# Editing a nanobody against dihydrofolate reductase

An aspartate in a helix, touched by three residues of the starting nanobody, is the landmark of this site on dihydrofolate reductase from Myxococcia. All structures and binding effects here are model predictions, and experiments might show something different.

Target: MRVSLIAAAASNGVIGLDGEIPWTLPDDQRFFRDQTSGHCIVIGRKTFDSIGKALPGRKNLVLSRRPHEPVADVEFFVDLPSAITWARDQAVAHCFIAGGEAIYREGLALADSIYLTRVDAEPEGDTRFPDIDEEIWECVDRRPHKIDARHAHTFAIETWARRI

Starting nanobody: QVQLVESGGGLVQAGGSLRLSCAASGSLSSINVVGWYRQAPGKQREVVATSYPTGVIEYADSVKGRFTISRDNDKNTVDLQMNNLKPEDTADYYCRAIRVGPDLTSRSYWGQGTQVTVSS

Residues are numbered sequentially along each chain, not by an antibody scheme. Each round edits the nanobody and compares it with the reference, the best design so far. Initially, its CDR1 and CDR2 loops sit around target Asp49 and Ser50, while CDR3 reaches from target Asp18 to Arg33 and Arg58.

Round 1. What happens with alanine in place of Pro53 (CDR2) and serine in place of Gly101 (CDR3)?

Prediction: Predicted affinity is about the same, and the reference stays. Alanine gives up proline's packing on target Asp49, Ser50 and Gly52, but has a backbone NH, which proline lacks, and hydrogen-bonds to the Asp49 backbone. Ser101 finds no lasting partner. Gains and losses may cancel.

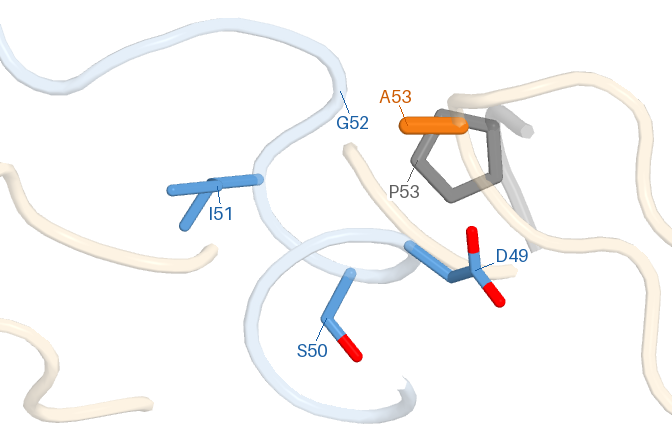
Alanine in place of Pro53 near target Asp49 to Gly52, with the old side chain gray, the new one orange and target residues blue. Each close-up shows one of several predicted models, with close polar atoms joined by dashes; the text goes by what most predictions agree on, which may be fewer bonds.

Round 2. How does the design fare with arginine in place of both Glu58 (CDR2) and Ser106 (CDR3)?

Prediction: The pair is computed to be unfavorable and is dropped. Arg106 trades a hydrogen bond to the target's Ile21 backbone for one to Ser50, and rests against Gly19 and Glu20. Nanobody Arg58 makes no stable contact, perhaps repelled by target Arg45, which the glutamate grazed.

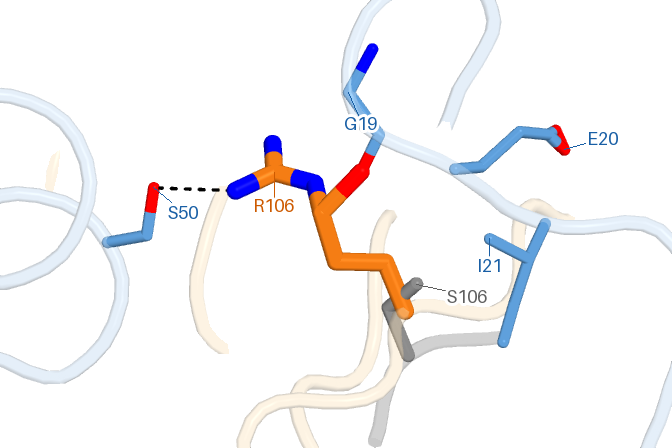
Arginine in place of Ser106, with target Gly19, Glu20, Ile21 and Ser50.

Round 3. What about asparagine in place of both Pro53 and Ser106?

Prediction: Predicted affinity is much lower, so neither is kept. Asn53 replaces proline's packing with hydrogen bonds to the target backbone at Asp49 and Ile51, while Asn106 bonds to Gly19 instead of Ile21. Nanobody Asn32 and Pro102 lose backbone partners, so the new bonds may not repay those lost.

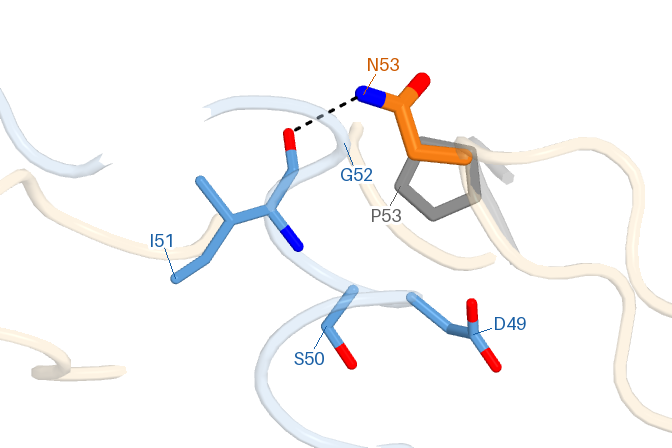
Asparagine in place of Pro53, with target Asp49 to Gly52.

Round 4. What follows from isoleucine in place of Pro53 and aspartate in place of Pro102 (CDR3)?

Prediction: Predicted affinity is higher, and this becomes the reference. Ile53 makes the backbone bond to target Asp49 and also nestles against Ser50 and Ile51, plausibly combining alanine's advantage with hydrophobic contact. Asp102 loses a backbone bond to target Arg58 but forms a salt bridge with target Lys53. Either edit could be responsible.

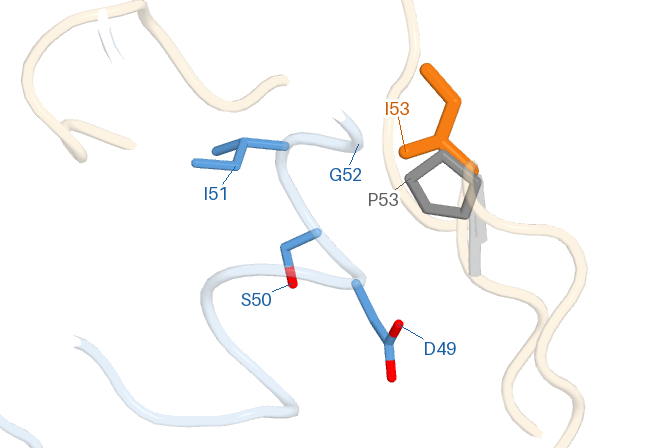
Isoleucine in place of Pro53, with target Asp49 to Gly52.

Round 5. Within CDR3, what do glutamate in place of Asp103 and threonine in place of Arg107 do?

Prediction: Together they are computed to be favorable, and both carry forward. The longer Glu103 keeps the salt bridge to target Arg58, loses the one to Arg33, and lies along Gln29, Phe32 and Arg33. That broader contact may help. Position 107 only brushes target Glu20 before and after.

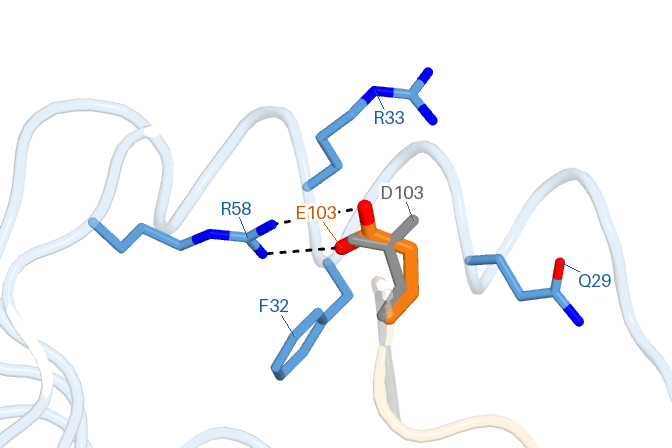
Glutamate in place of Asp103, with target Gln29, Phe32, Arg33 and Arg58.

Round 6. How about isoleucine in place of Thr54 (CDR2) and histidine in place of Ser106?

Prediction: The result is a far lower predicted affinity, and the reference stands. Without threonine's hydroxyl, position 54 loses its hydrogen bond to target Asp49, a likely cost, and its contact with Phe48. Neighboring Ile53 loses its backbone bond too. His106 leans on target Gly19, which serine only skimmed.

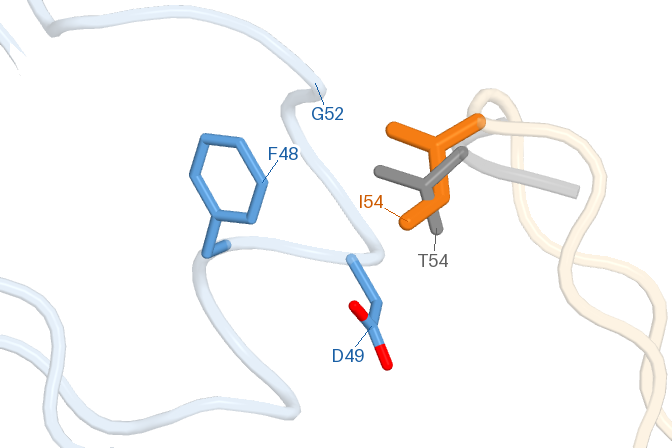
Isoleucine in place of Thr54, with target Phe48, Asp49 and Gly52.

Round 7. What comes of aspartate in place of Glu58 and arginine in place of Ile98 (CDR3)?

Prediction: The combination is computed to be favorable and becomes the reference. Glu58 paired with target Arg45 alone, whereas Asp58 bridges both Arg45 and Arg66. Where isoleucine had no regular partner, Arg98 hydrogen-bonds to target Ser50 and the Gly19 backbone. Both edits add polar contacts, so both may contribute.

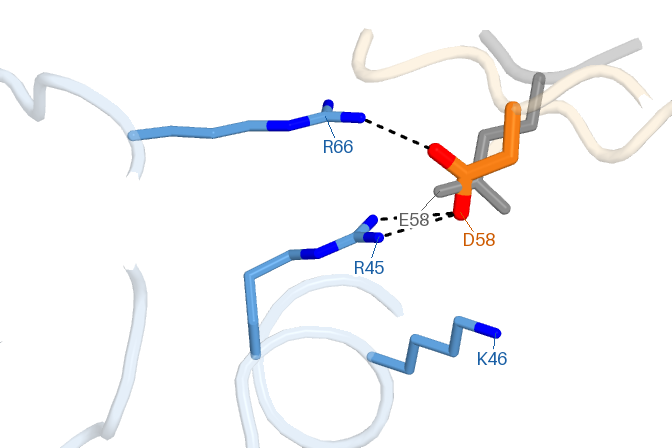
Aspartate in place of Glu58, with target Arg45, Lys46 and Arg66.

Round 8. What is the effect of alanine in place of Ile53 and leucine in place of Arg98?

Prediction: Predicted affinity is lower, and both are discarded. Ala53 retains the backbone bond to target Asp49 but no longer covers Ser50 and Ile51. Leu98 touches target Glu20 but cannot make either of arginine's hydrogen bonds. Both losses probably matter.

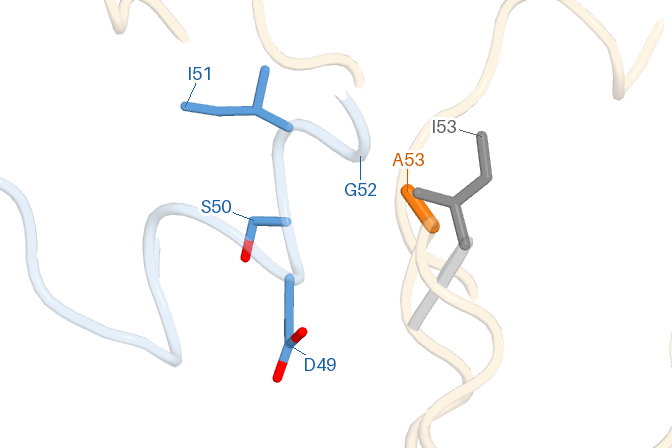
Alanine in place of Ile53, with target Asp49 to Gly52.

Round 9. What happens with proline in place of Thr54 and aspartate in place of Glu103?

Prediction: This is computed to be strongly unfavorable, leaving the reference unchanged. Pro54 loses threonine's hold on target Phe48 and Asp49. Asp103 regains the salt bridge to target Arg33 but leaves Phe32. As in round 6, removing the hydroxyl is a suspect, though it is not tested alone.

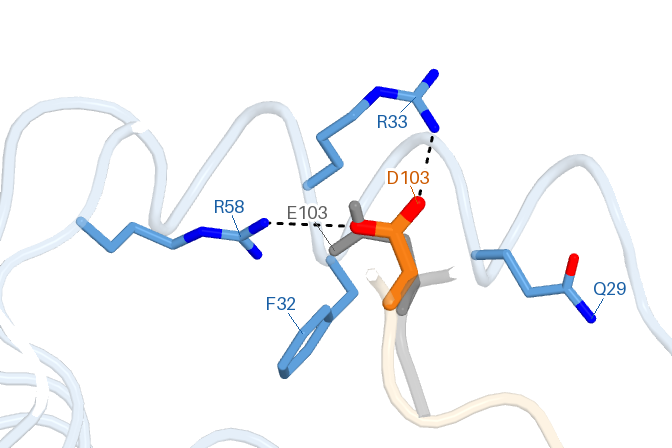
Aspartate in place of Glu103, with target Gln29, Phe32, Arg33 and Arg58.

Round 10. How do serine in place of Val33 (CDR1) and phenylalanine in place of Tyr52 (CDR2) fare?

Prediction: They give lower predicted affinity and are set aside. The smaller Ser33 loses valine's contact with target Ser50. Phe52 still meets target Asp49 but no longer Lys46, and nanobody Ile53 loses its backbone bond. The fit around this helix seems to loosen.

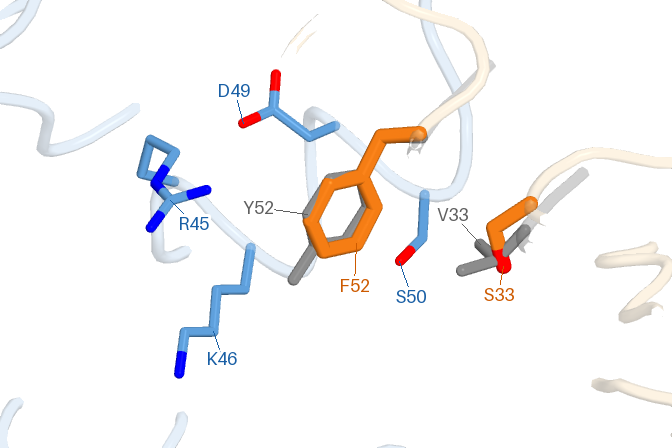
Phenylalanine in place of Tyr52 and serine in place of Val33, with target Arg45, Lys46, Asp49 and Ser50.

Round 11. What about leucine in place of Val100 (CDR3) and methionine in place of Ser106?

Prediction: Predicted affinity is essentially unchanged, so the reference remains. Leu100 keeps contact with target Ile51 but not Ser50, and Met106 forfeits serine's hydrogen bond to target Glu20. Nanobody Arg98 also releases Ser50. The contacts do not explain why these losses are tolerated.

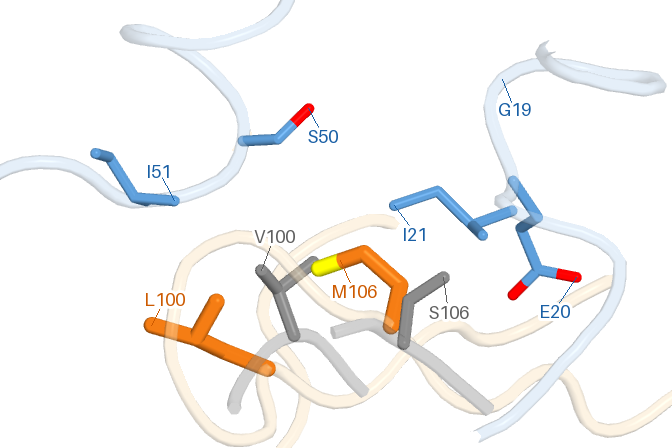
Leucine in place of Val100 and methionine in place of Ser106, with target Gly19 to Ile21, Ser50 and Ile51.

Round 12. What do glutamate in place of Asp58 and proline in place of Ser106 bring?

Prediction: Predicted affinity is sharply lower, and neither survives. Glu58 bridges target Arg45 and Lys46 rather than Arg45 and Arg66. Pro106 rests on target Glu20 and Ile21 without hydrogen-bonding. Nanobody Ser108 loses its backbone bond to Glu20, suggesting that the rigid proline may shift CDR3.

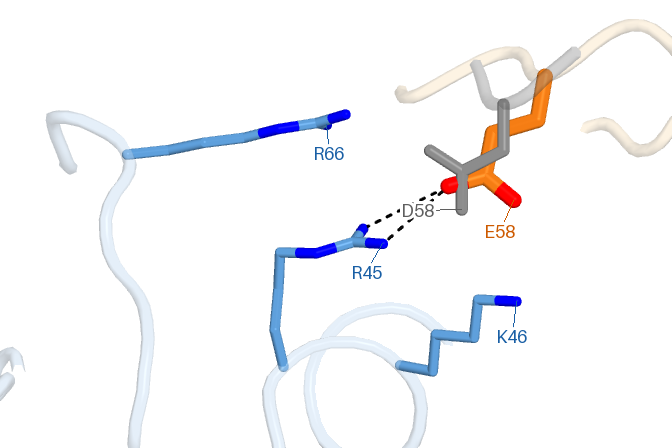
Glutamate in place of Asp58, with target Arg45, Lys46 and Arg66.

Round 13. What follows from leucine in place of Asn32 (CDR1) and aspartate in place of Ser106?

Prediction: The pair is computed to be highly unfavorable and is not kept. Leu32 touches target Ser50 but cannot hydrogen-bond to its backbone as asparagine does. Asp106 loses the bond to target Glu20 and brings a like charge near it, which may add repulsion.

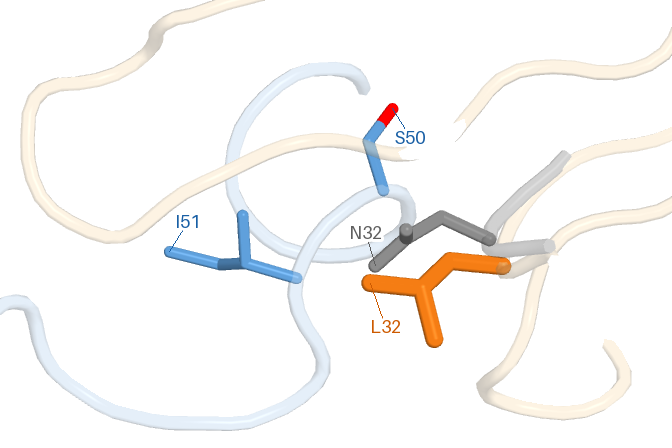
Leucine in place of Asn32, with target Ser50 and Ile51.

Round 14. How about threonine in place of Asn32 and isoleucine in place of Val100?

Prediction: Predicted affinity is lower, and the reference holds. Thr32 preserves the bond to the target's Ser50 backbone, and Ile100 the packing on Ser50 and Ile51. Nanobody Arg98 loses its Ser50 bond, but that is tolerated in round 11, so the cause is unclear.

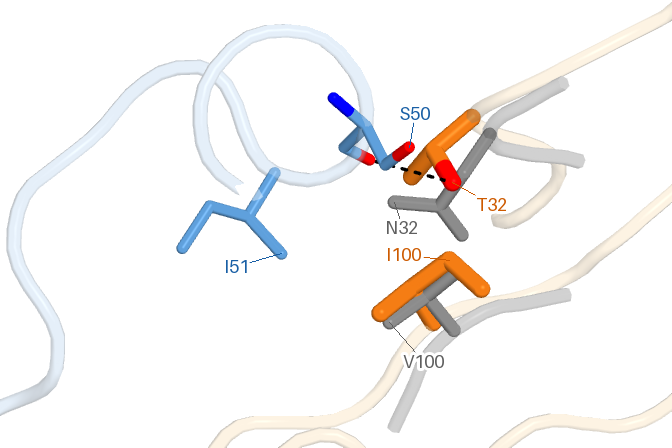
Isoleucine in place of Val100 and threonine in place of Asn32, with target Ser50 and Ile51.

Round 15. What comes of proline in place of Ile57 (CDR2) and tyrosine in place of Arg98?

Prediction: These edits are computed to be very unfavorable and are dropped. Tyr98 makes only glancing contact, losing arginine's bonds to target Gly19 and Ser50. Pro57, like isoleucine, hardly reaches target Arg66, but it may distort CDR2, since nanobody Val56 leaves target Asp49.

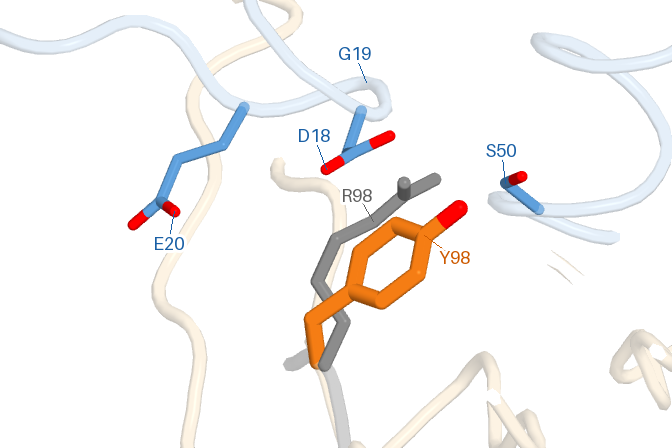
Tyrosine in place of Arg98, with target Asp18 to Glu20 and Ser50.

Round 16. What is the effect of aspartate in place of Ile57 and tyrosine in place of Arg96 (CDR3)?

Prediction: Predicted affinity is lower, so the reference stays. Arg96 bonds to the target's Asp18 backbone and forms a salt bridge with Glu20, while Tyr96 does neither. Asp57 fails to engage target Arg66. Removing a positive charge from beside the acidic loop is the likelier cost.

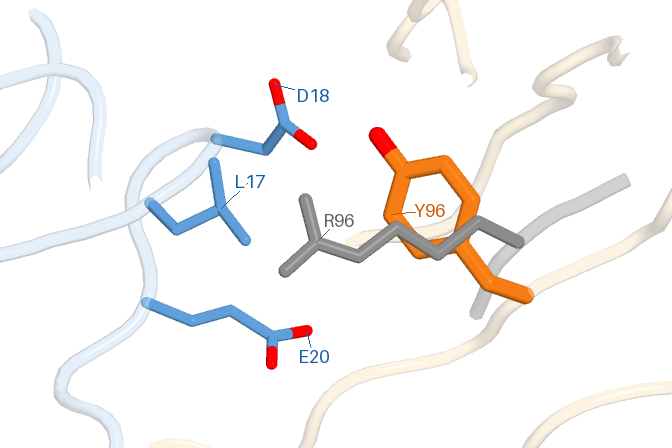
Tyrosine in place of Arg96, with target Leu17, Asp18 and Glu20.

Round 17. What happens with alanine in place of Val56 (CDR2) and asparagine in place of Glu103?

Prediction: The change is computed to be roughly neutral and is not adopted. Ala56 still touches target Asp49. Asn103 loses the salt bridge to target Arg58 and most contact with Phe32 and Arg33. New links from nanobody Asp102 to target Lys53, and nanobody Ile57 to target Arg66, may compensate.

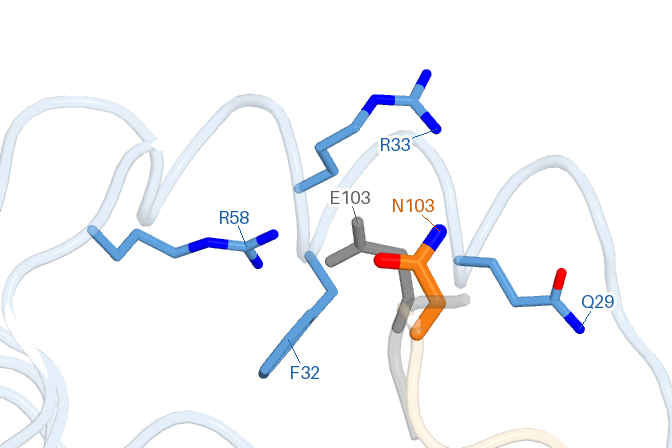
Asparagine in place of Glu103, with target Gln29, Phe32, Arg33 and Arg58.

The best design overall comes from round 7 and carries Ile53, Asp58, Arg98, Asp102, Glu103 and Thr107. Its predicted affinity is far higher than the starting nanobody's, and its interface is modelled with confidence.

Final nanobody: QVQLVESGGGLVQAGGSLRLSCAASGSLSSINVVGWYRQAPGKQREVVATSYITGVIDYADSVKGRFTISRDNDKNTVDLQMNNLKPEDTADYYCRARRVGDELTSTSYWGQGTQVTVSS

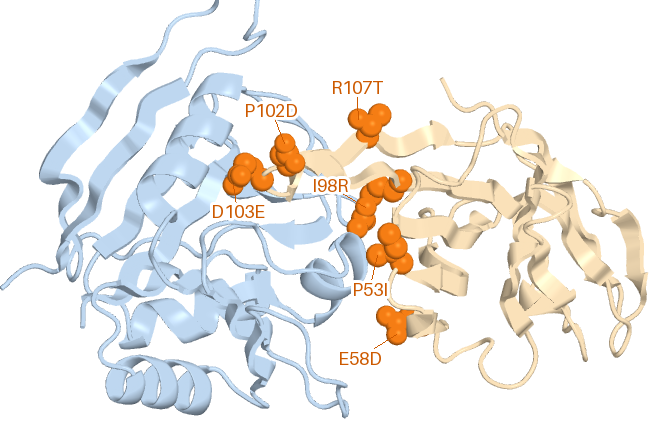
The final complex, with the target pale blue, the nanobody pale orange and side chains that differ from the start as orange spheres.

What does this target want from a binder? Since edits come in pairs, individual preferences remain inferences. Around target Asp49 to Ile51, the predictions favor packing from nanobody Val33, Tyr52, Ile53 and Val100, with side-chain hydrogen bonds from Asn32 and Thr54. For the target's acidic Asp18 to Glu20 loop, they favor arginines at nanobody positions 96 and 98. Nanobody Asp58 suits target Arg45 and Arg66. Nanobody Leu104 supplies hydrophobic contact with target Ile51 and Leu55, though it is never varied, and Glu103 fits beside target Phe32 and Arg58, though its charge appears dispensable.

The predictions argue against removing the hydroxyl at nanobody position 54, putting leucine or tyrosine at 98, or introducing proline at 54, 57 or 106. Serine is the safest choice at 106, where only methionine appears in a design without a lower predicted affinity.